The target is large ribosomal subunit protein uL23 from Desulforapulum autotrophicum.

Target sequence: MREYDIIRRPINTEKTNLQKETDNQITFEVARDANRVDIKNAIEKIFNTRVQAVKTMQVKGKVKQRGRIVGKRRNWKKAIVKLMPGQRIDFFEGV

Starting nanobody, numbered sequentially along the chain: EVQLVESGGGLVQPGRSLTLSCAASGFFSSALGMGWYRQAPGKQRELVAAIVLDETKYIDSVRGRFTISRDNAKNSIYLQMNSLRPEDTALYYCARPRGGIRLRPADLYWGQGTQVTVSS

In silico complex, binder last:
């Protein structure tokens, strides 16, 4: 249950799809307060797989200014998840 | 406790459209797998469509005609059924796993079902 609050959505771009095919890495948007251990545990539980490594990075939200008031879109956290050799994530396993 | 309530079924002519709704209570998030199943008389219950995070899957017989979608603000999923055929006649069930994303029948919460009948 807490695991489903950590993993928000997959990031599907040409670059991330290539990383998946060549490096066995899958990229997600994750909760901003999740650490690498939280993300590893969540991925392993949700997808019944084994994770070798997790890298995280904060992606800056865009700054928006209106007169003297400066607004900023919310930063979000990206996680690149490398699976153990021979592991894959199939969103529809058992379907 | 998780409750699933399907609605939107009915009797329609071939070629027409219906939209099924499933209102869910309890835990509901984009990480959770959910699906629509159907059971025709004398047949086993079969998966029709599934949604996990932002990804969707359909059985071949409905691909291009049916669309599963999710509205997190309403705790609901939908099945838009276009170009309905007599063979789509079945009792349609919304389903959700007890945990995770696995849509194995033994591990699902089920709704009561909504009947879709397609005939002239």
């Amino acid at each position: 249950m807490r695991e489903y609050d950590i993993i928000r959505r997959p990031i599907n771009t040409e670059k991330t799809n290539l990383q998946k095919e060549t490096d066995n890495q899958i990229t997600f948007e994750v909760a901003r307060d999740a650490n690498r251990v939280d993300i590893k545990n969540a991925i392993e539980k949700i997808f019944n797989t084994r994770v070798q490594a997790v890298k995280t990075m904060q992606v800056k939200g865009k700054v928006k200014q209106r007169g003297r008031i400066v607004g900023k879109r919310r930063n979000w956290k990206k996680a690149i998840v490398k699976l153990m050799p021979g592991q894959r994530i199939d969103f529809f396993e058992g379907v | 406790e998780v409750q699933l309530v399907e609605s939107g079924g009915g009797l329609v002519q071939p070629g027409r459209s219906l939209t099924l709704s499933c209102a869910a209570s309890g835990f509901f998030s984009s990480a959770l797998g959910m699906g629509w199943y159907r059971q025709a008389p004398g047949k086993q219950r079969e998966l029709v469509a599934a949604i996990v995070l932002d990804e969707t899957k359909y059985i071949d017989s409905v691909r291009g005609r049916f669309t599963i979608s999710r509205d997190n603000a309403k705790n609901s999923i939908y099945l838009q059924m276009n170009s309905l055929r007599p063979e789509d006649t079945a009792l349609y069930y919304c389903a959700r796993p007890r945990g995770g994303i696995r849509l194995r029948p033994a591990d699902l919460y089920w709704g009561q079902g909504t009947q879709v009948t397609v005939s002239s």

Every structure and outcome here is computed by a prediction model rather than measured.

## Step 1: D54Y and K57F

The CDR2 mutations D54Y and K57F give what is predicted to be a worse binder. Both exchange a charged side chain for an aromatic one, but neither design docks reliably, so contacts cannot explain the result. The starting design is kept.

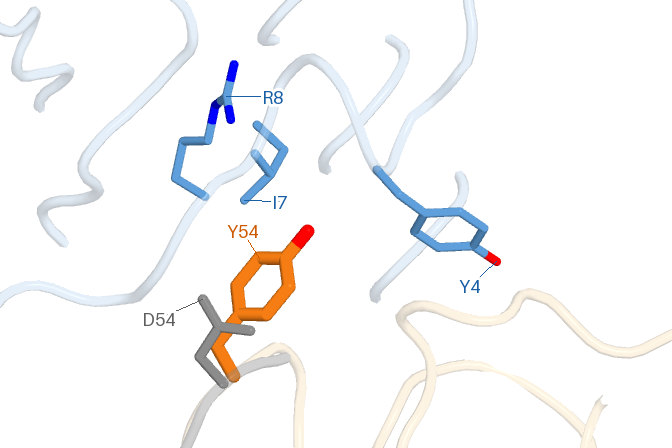
D54Y near target Tyr4, Ile7 and Arg8, with the old binder laid onto the new pose, the old side chain gray, the new one orange and target residues blue. In every panel, a dashed line is a polar contact in that particular model; the text counts only contacts that most of the models share.

## Step 2: A31M and E55P

The binding prediction for A31M with E55P is a loss. Methionine lengthens a CDR1 side chain, while proline removes a charge and restricts the CDR2 backbone. The binder's placement remains uncertain, and both mutations are dropped.

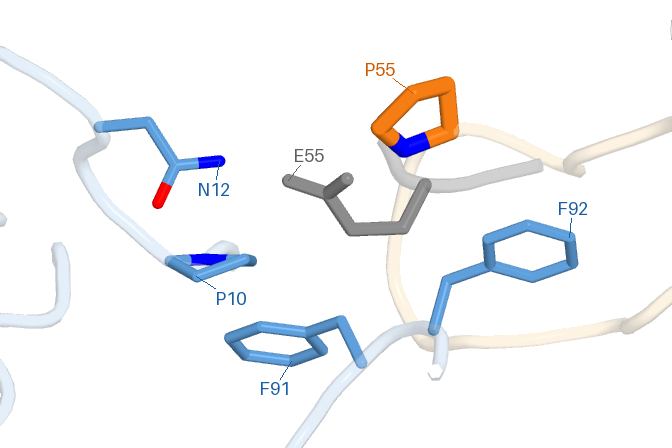
E55P with target Pro10, Asn12, Phe91 and Phe92.

## Step 3: A50V and L53T

Modelling places A50V with L53T below the best design so far. Both put beta-branched side chains in CDR2, but without a dependable pose the cause is unclear. Neither is kept.

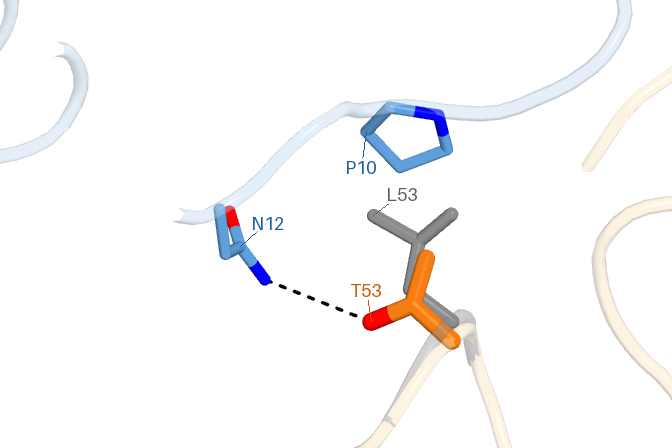
L53T near target Pro10 and Asn12, with the old binder laid onto the new pose.

## Step 4: I101K

Carrying I101K, the binder is impaired in predicted binding. A long, positively charged side chain replaces a hydrophobic one in CDR3, and there are still no trustworthy contacts to interpret. The starting design stands.

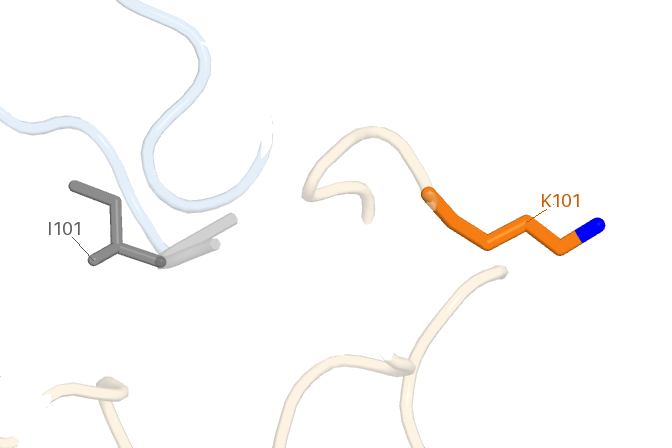
I101K, with no target residue close enough to be drawn.

## Step 5: L103F

Swap in L103F and the nanobody is expected to bind about as well as before. An aromatic ring at this CDR3 position leaves the docking unresolved, and the mutation is not carried forward.

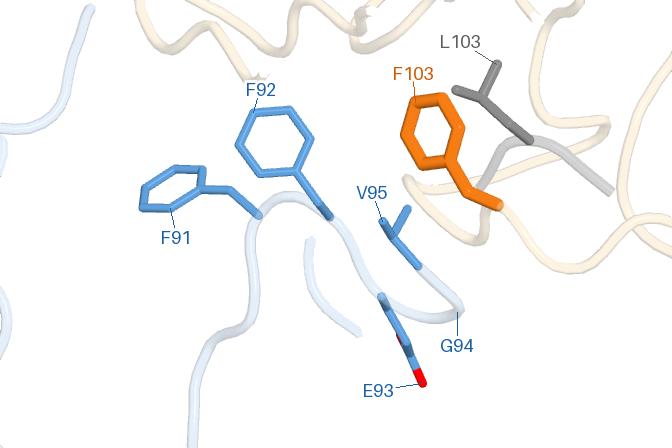
L103F with target residues Phe91 through Val95.

## Step 6: I101N

I101N gives what is predicted to be a far better binder, and is kept. The complex now has a credible pose. The backbone of binder Asn101 hydrogen-bonds with the backbones of target Ile46 and Glu93. Its side chain bonds to the backbones of target Asp90 and Phe91, and the residue rests against target Phe47 and Phe91. A short amide probably suits this site because it can satisfy backbone groups among the rings, which isoleucine's side chain cannot do.

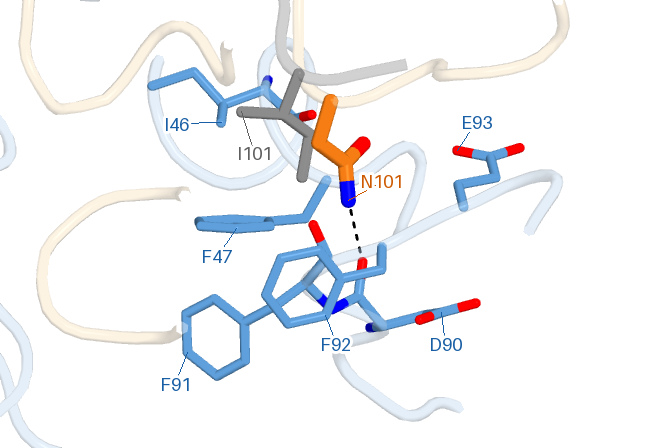
I101N with target Ile46, Phe47 and Asp90 through Glu93.

## Step 7: N101Q

For N101Q, the computed effect on binding is a large loss. Glutamine keeps the amide and adds just one methylene, yet the well-defined pose disappears. The hydrogen bonds to target Asp90 and Phe91 seem to require an amide at exactly the asparagine's reach. Binder Asn101 stays.

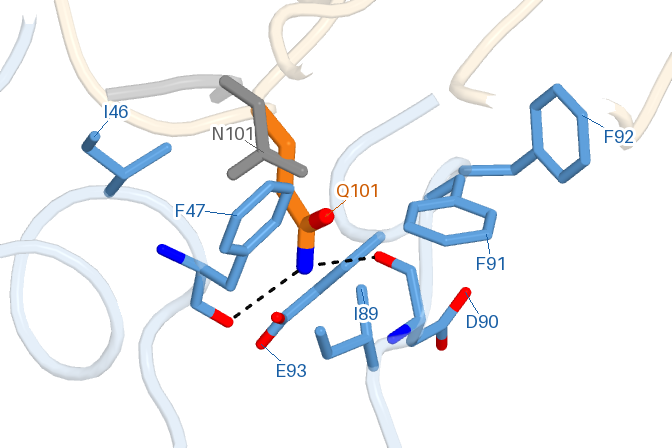
N101Q with target Ile46, Phe47 and Ile89 through Glu93.

## Step 8: L103W

The prediction ranks L103W above the best design so far, and it is carried forward. Binder Leu103 lies against target Phe92 and Val95 and shares a backbone hydrogen bond with target Glu93. Trp103 preserves these contacts, packs against Glu93 too, and hydrogen-bonds to the backbone of target Phe91. Binder Asn101 also gains a bond to the backbone of target Ile46.

The indole probably helps by combining a broad surface with a hydrogen-bond donor. Phenylalanine lacks that donor, although its neutral result came before Asn101 was present.

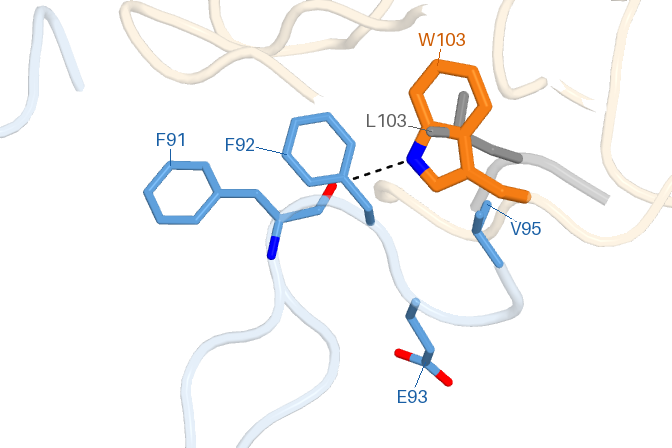
L103W with target Phe91, Phe92, Glu93 and Val95.

## Step 9: L53E and N101Y

With L53E and N101Y, the binder is severely impaired in modelled binding. Previously, binder Leu53 touches target Pro10 and Asn101 bonds to the backbone of target Ile46; now no reliable pose remains. Either a charge at a nonpolar contact or a bulky ring in the asparagine's site could be responsible. Both are discarded.

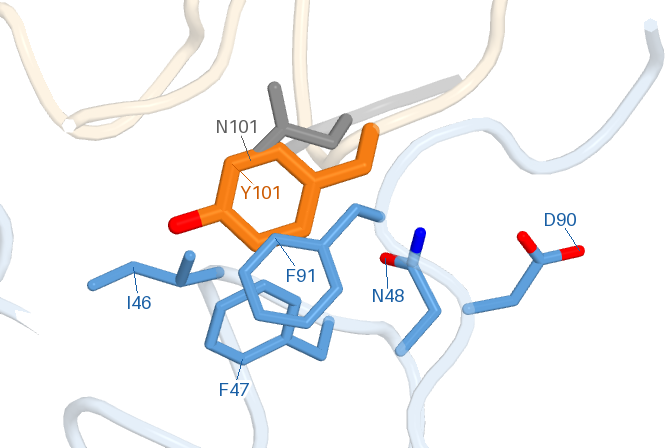
N101Y near target Ile46, Phe47, Asn48, Asp90 and Phe91, with the variant laid onto the earlier design's pose.

## Step 10: L53F and G100R

Introduce L53F and G100R and the nanobody ends up a stronger predicted binder. Where binder Leu53 meets only target Pro10, Phe53 also reaches target Arg8, Arg9, Phe28, Phe47 and Phe91, a partly aromatic surface suited to a ring. In CDR3, Arg100 hydrogen-bonds to the backbone of target Lys45, and both bonds to and leans on target Asn48. The backbone bond to target Tyr4 passes from binder Gly100 to Gly99.

Binder Asn101 trades a hydrogen bond to target Ile46 for packing against Ile46 and Phe47, while binder Ala31 loses its packing against target Tyr4. Both mutations are kept, though this step cannot apportion the gain.

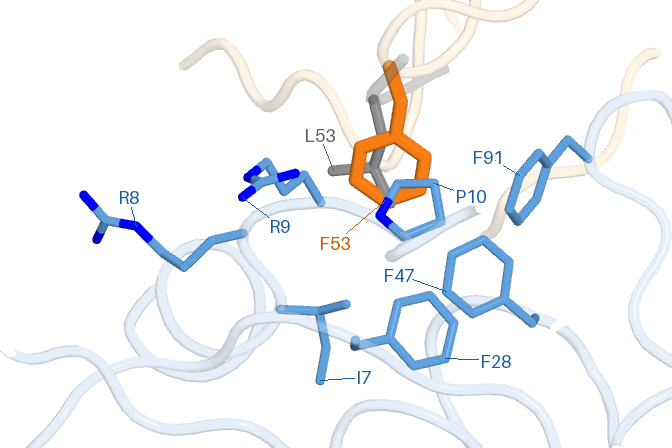
L53F with target Ile7 through Pro10, Phe28, Phe47 and Phe91.

## Step 11: W103N

W103N yields a far worse binder by prediction. Binder Asn103 still touches target Phe92 and bonds to the backbone of target Glu93, but gives up the bond to Phe91 and the packing against Glu93 and Val95. Binder Asn101 also loses contacts with target Ile46 and Asn48, suggesting that the large ring helps seat the loop. Trp103 is retained.

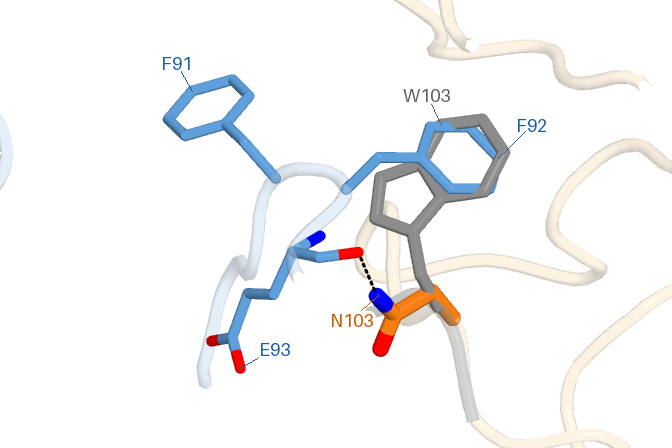
W103N near target Phe91, Phe92 and Glu93, with the old binder laid onto the new pose.

## Step 12: F27L

The binding prediction for F27L is a large loss. Both side chains at this CDR1 position contact target Tyr4, so the local contacts do not explain the size of the effect. It may be indirect, since binder Asn101 loses its backbone bond to target Asn48 and its packing against target Phe91. Phe27 stays.

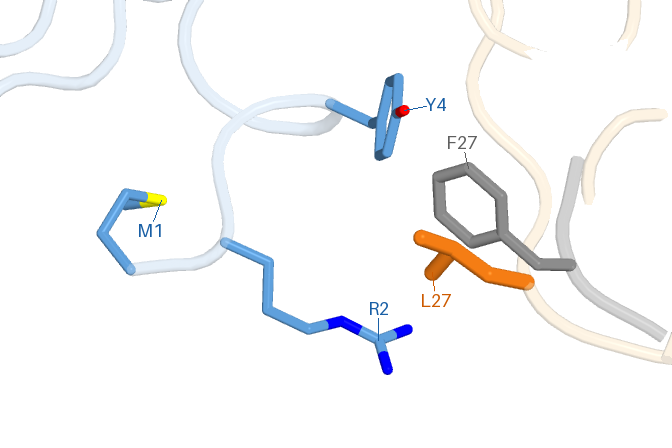
F27L with target Met1, Arg2 and Tyr4.

## Step 13: V52A and R102W

Modelling puts V52A with R102W below the best design so far. In CDR2, Val52 touches target Phe91 and Phe92, whereas Ala52 reaches only Phe92. In CDR3, Arg102 merely grazes target Asn48 and Glu93, and Trp102 settles against Glu93. The lost hydrophobic contact may outweigh the new one, but the effects cannot be separated. Neither mutation is kept.

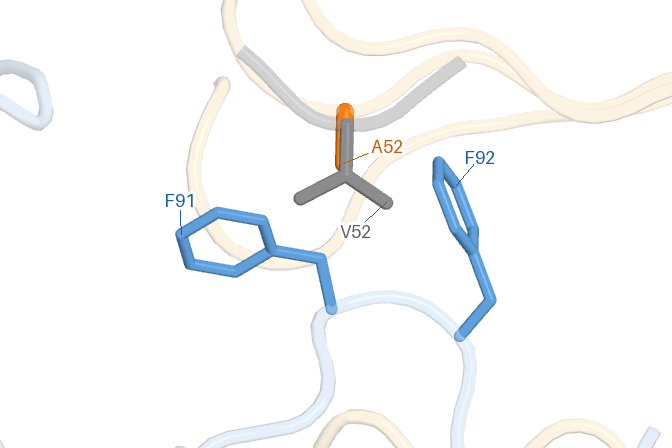
V52A with target Phe91 and Phe92.

## Step 14: A31G and F53Y

Carrying A31G and F53Y, the binder is expected to bind less well. Binder position 31 makes only glancing contacts, before and after. Tyr53 keeps much of the phenylalanine's packing but loses target Phe28 and Phe47, and binder Asn101 loses contacts with target Ile46 and Phe47. The hydroxyl may fit poorly among nonpolar rings, or glycine may loosen CDR1. Both are dropped.

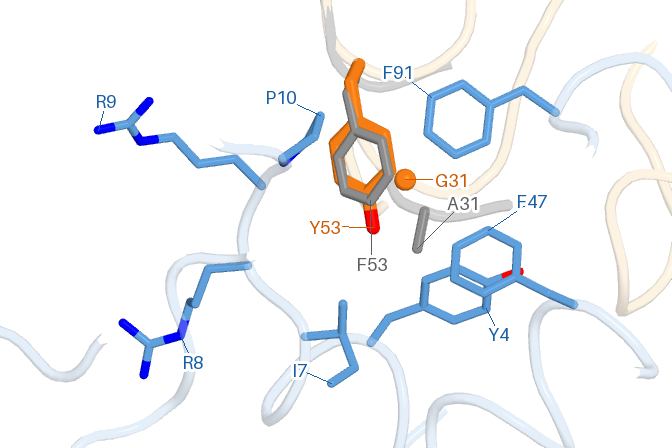
F53Y and A31G with target Tyr4, Ile7 through Pro10, Phe47 and Phe91.

## Step 15: R100L

Swap in R100L and the result is a much weaker predicted binder. Leucine cannot make arginine's hydrogen bonds to target Lys45 and Asn48, and only brushes the surface. Binder Ala31 regains target Tyr4, but binder Asn101 loses contacts with target Ile46, Phe47 and Asn48. Arg100 appears to anchor this stretch of CDR3, and it stays.

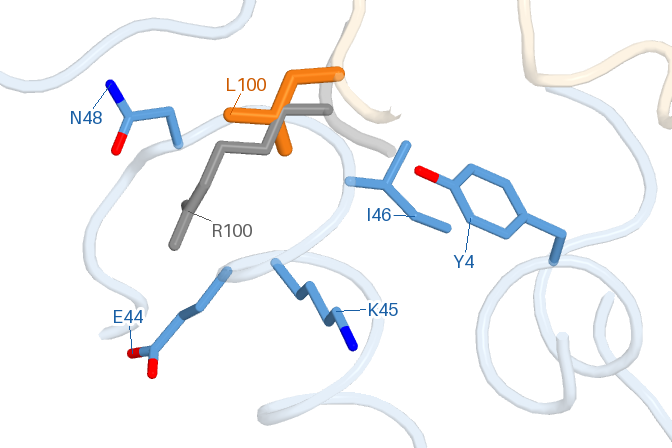
R100L with target Tyr4, Glu44, Lys45, Ile46 and Asn48.

## Step 16: N101D

N101D is predicted to make a far worse binder, and is rejected. The asparagine's hydrogen bonds and packing give way to faint contacts with target Ile46, Phe47, Phe91 and Glu93. Binder Arg100 loses its bond to target Lys45, although binder Ala31 regains target Tyr4. Aspartate matches asparagine in size, but its charged side chain cannot donate hydrogen bonds, a likely liability beside backbone carbonyls and aromatic rings.

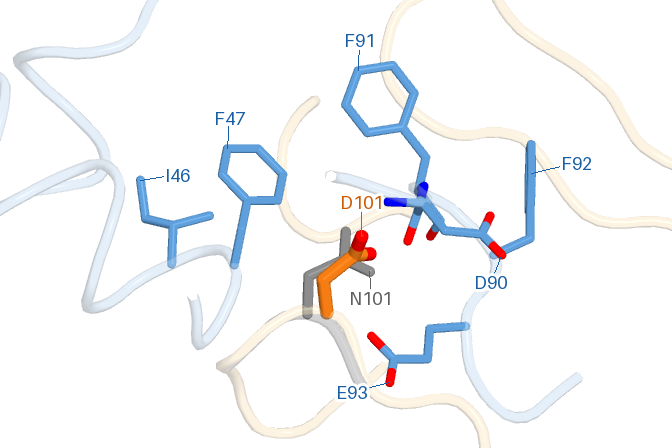
N101D with target Ile46, Phe47 and Asp90 through Glu93.

## The resulting design

The best design overall carries L53F, G100R, I101N and L103W. It ranks far above the start, with a moderately confident predicted interface.

Final sequence: EVQLVESGGGLVQPGRSLTLSCAASGFFSSALGMGWYRQAPGKQRELVAAIVFDETKYIDSVRGRFTISRDNAKNSIYLQMNSLRPEDTALYYCARPRGRNRWRPADLYWGQGTQVTVSS

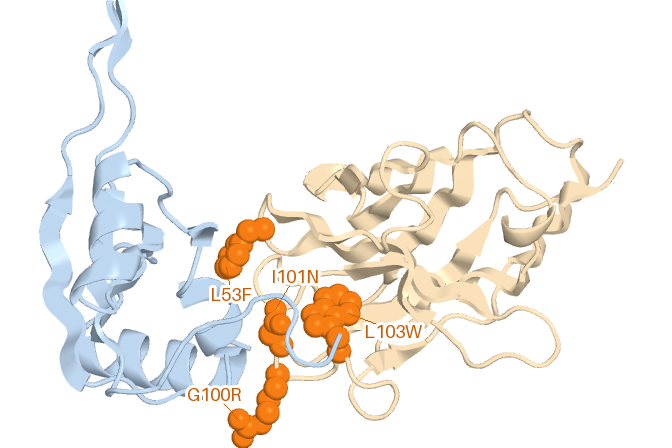
The whole final complex, with the target pale blue, the binder pale orange and side chains that differ from the start as orange spheres.

## What the target wants

The predictions favor a CDR3 that hydrogen-bonds to the target's backbone while covering nearby hydrophobic side chains. At binder position 101 they favor asparagine, a short, neutral donor, between target Phe47 and Phe91. It is flanked by a long, polar arginine at 100, reaching target Lys45 and Asn48, and a broad tryptophan at 103, over target Phe92 and Val95.

Outside CDR3, they favor binder Phe27 against target Tyr4. Nonpolar Val52 and Phe53 cover target Phe91 and its surroundings, though the evidence for them comes only from paired mutations.

The changes to avoid, by these predictions, are a longer, charged or hydrophobic side chain at binder position 101, a small polar one at 103, and leucine at 27 or 100.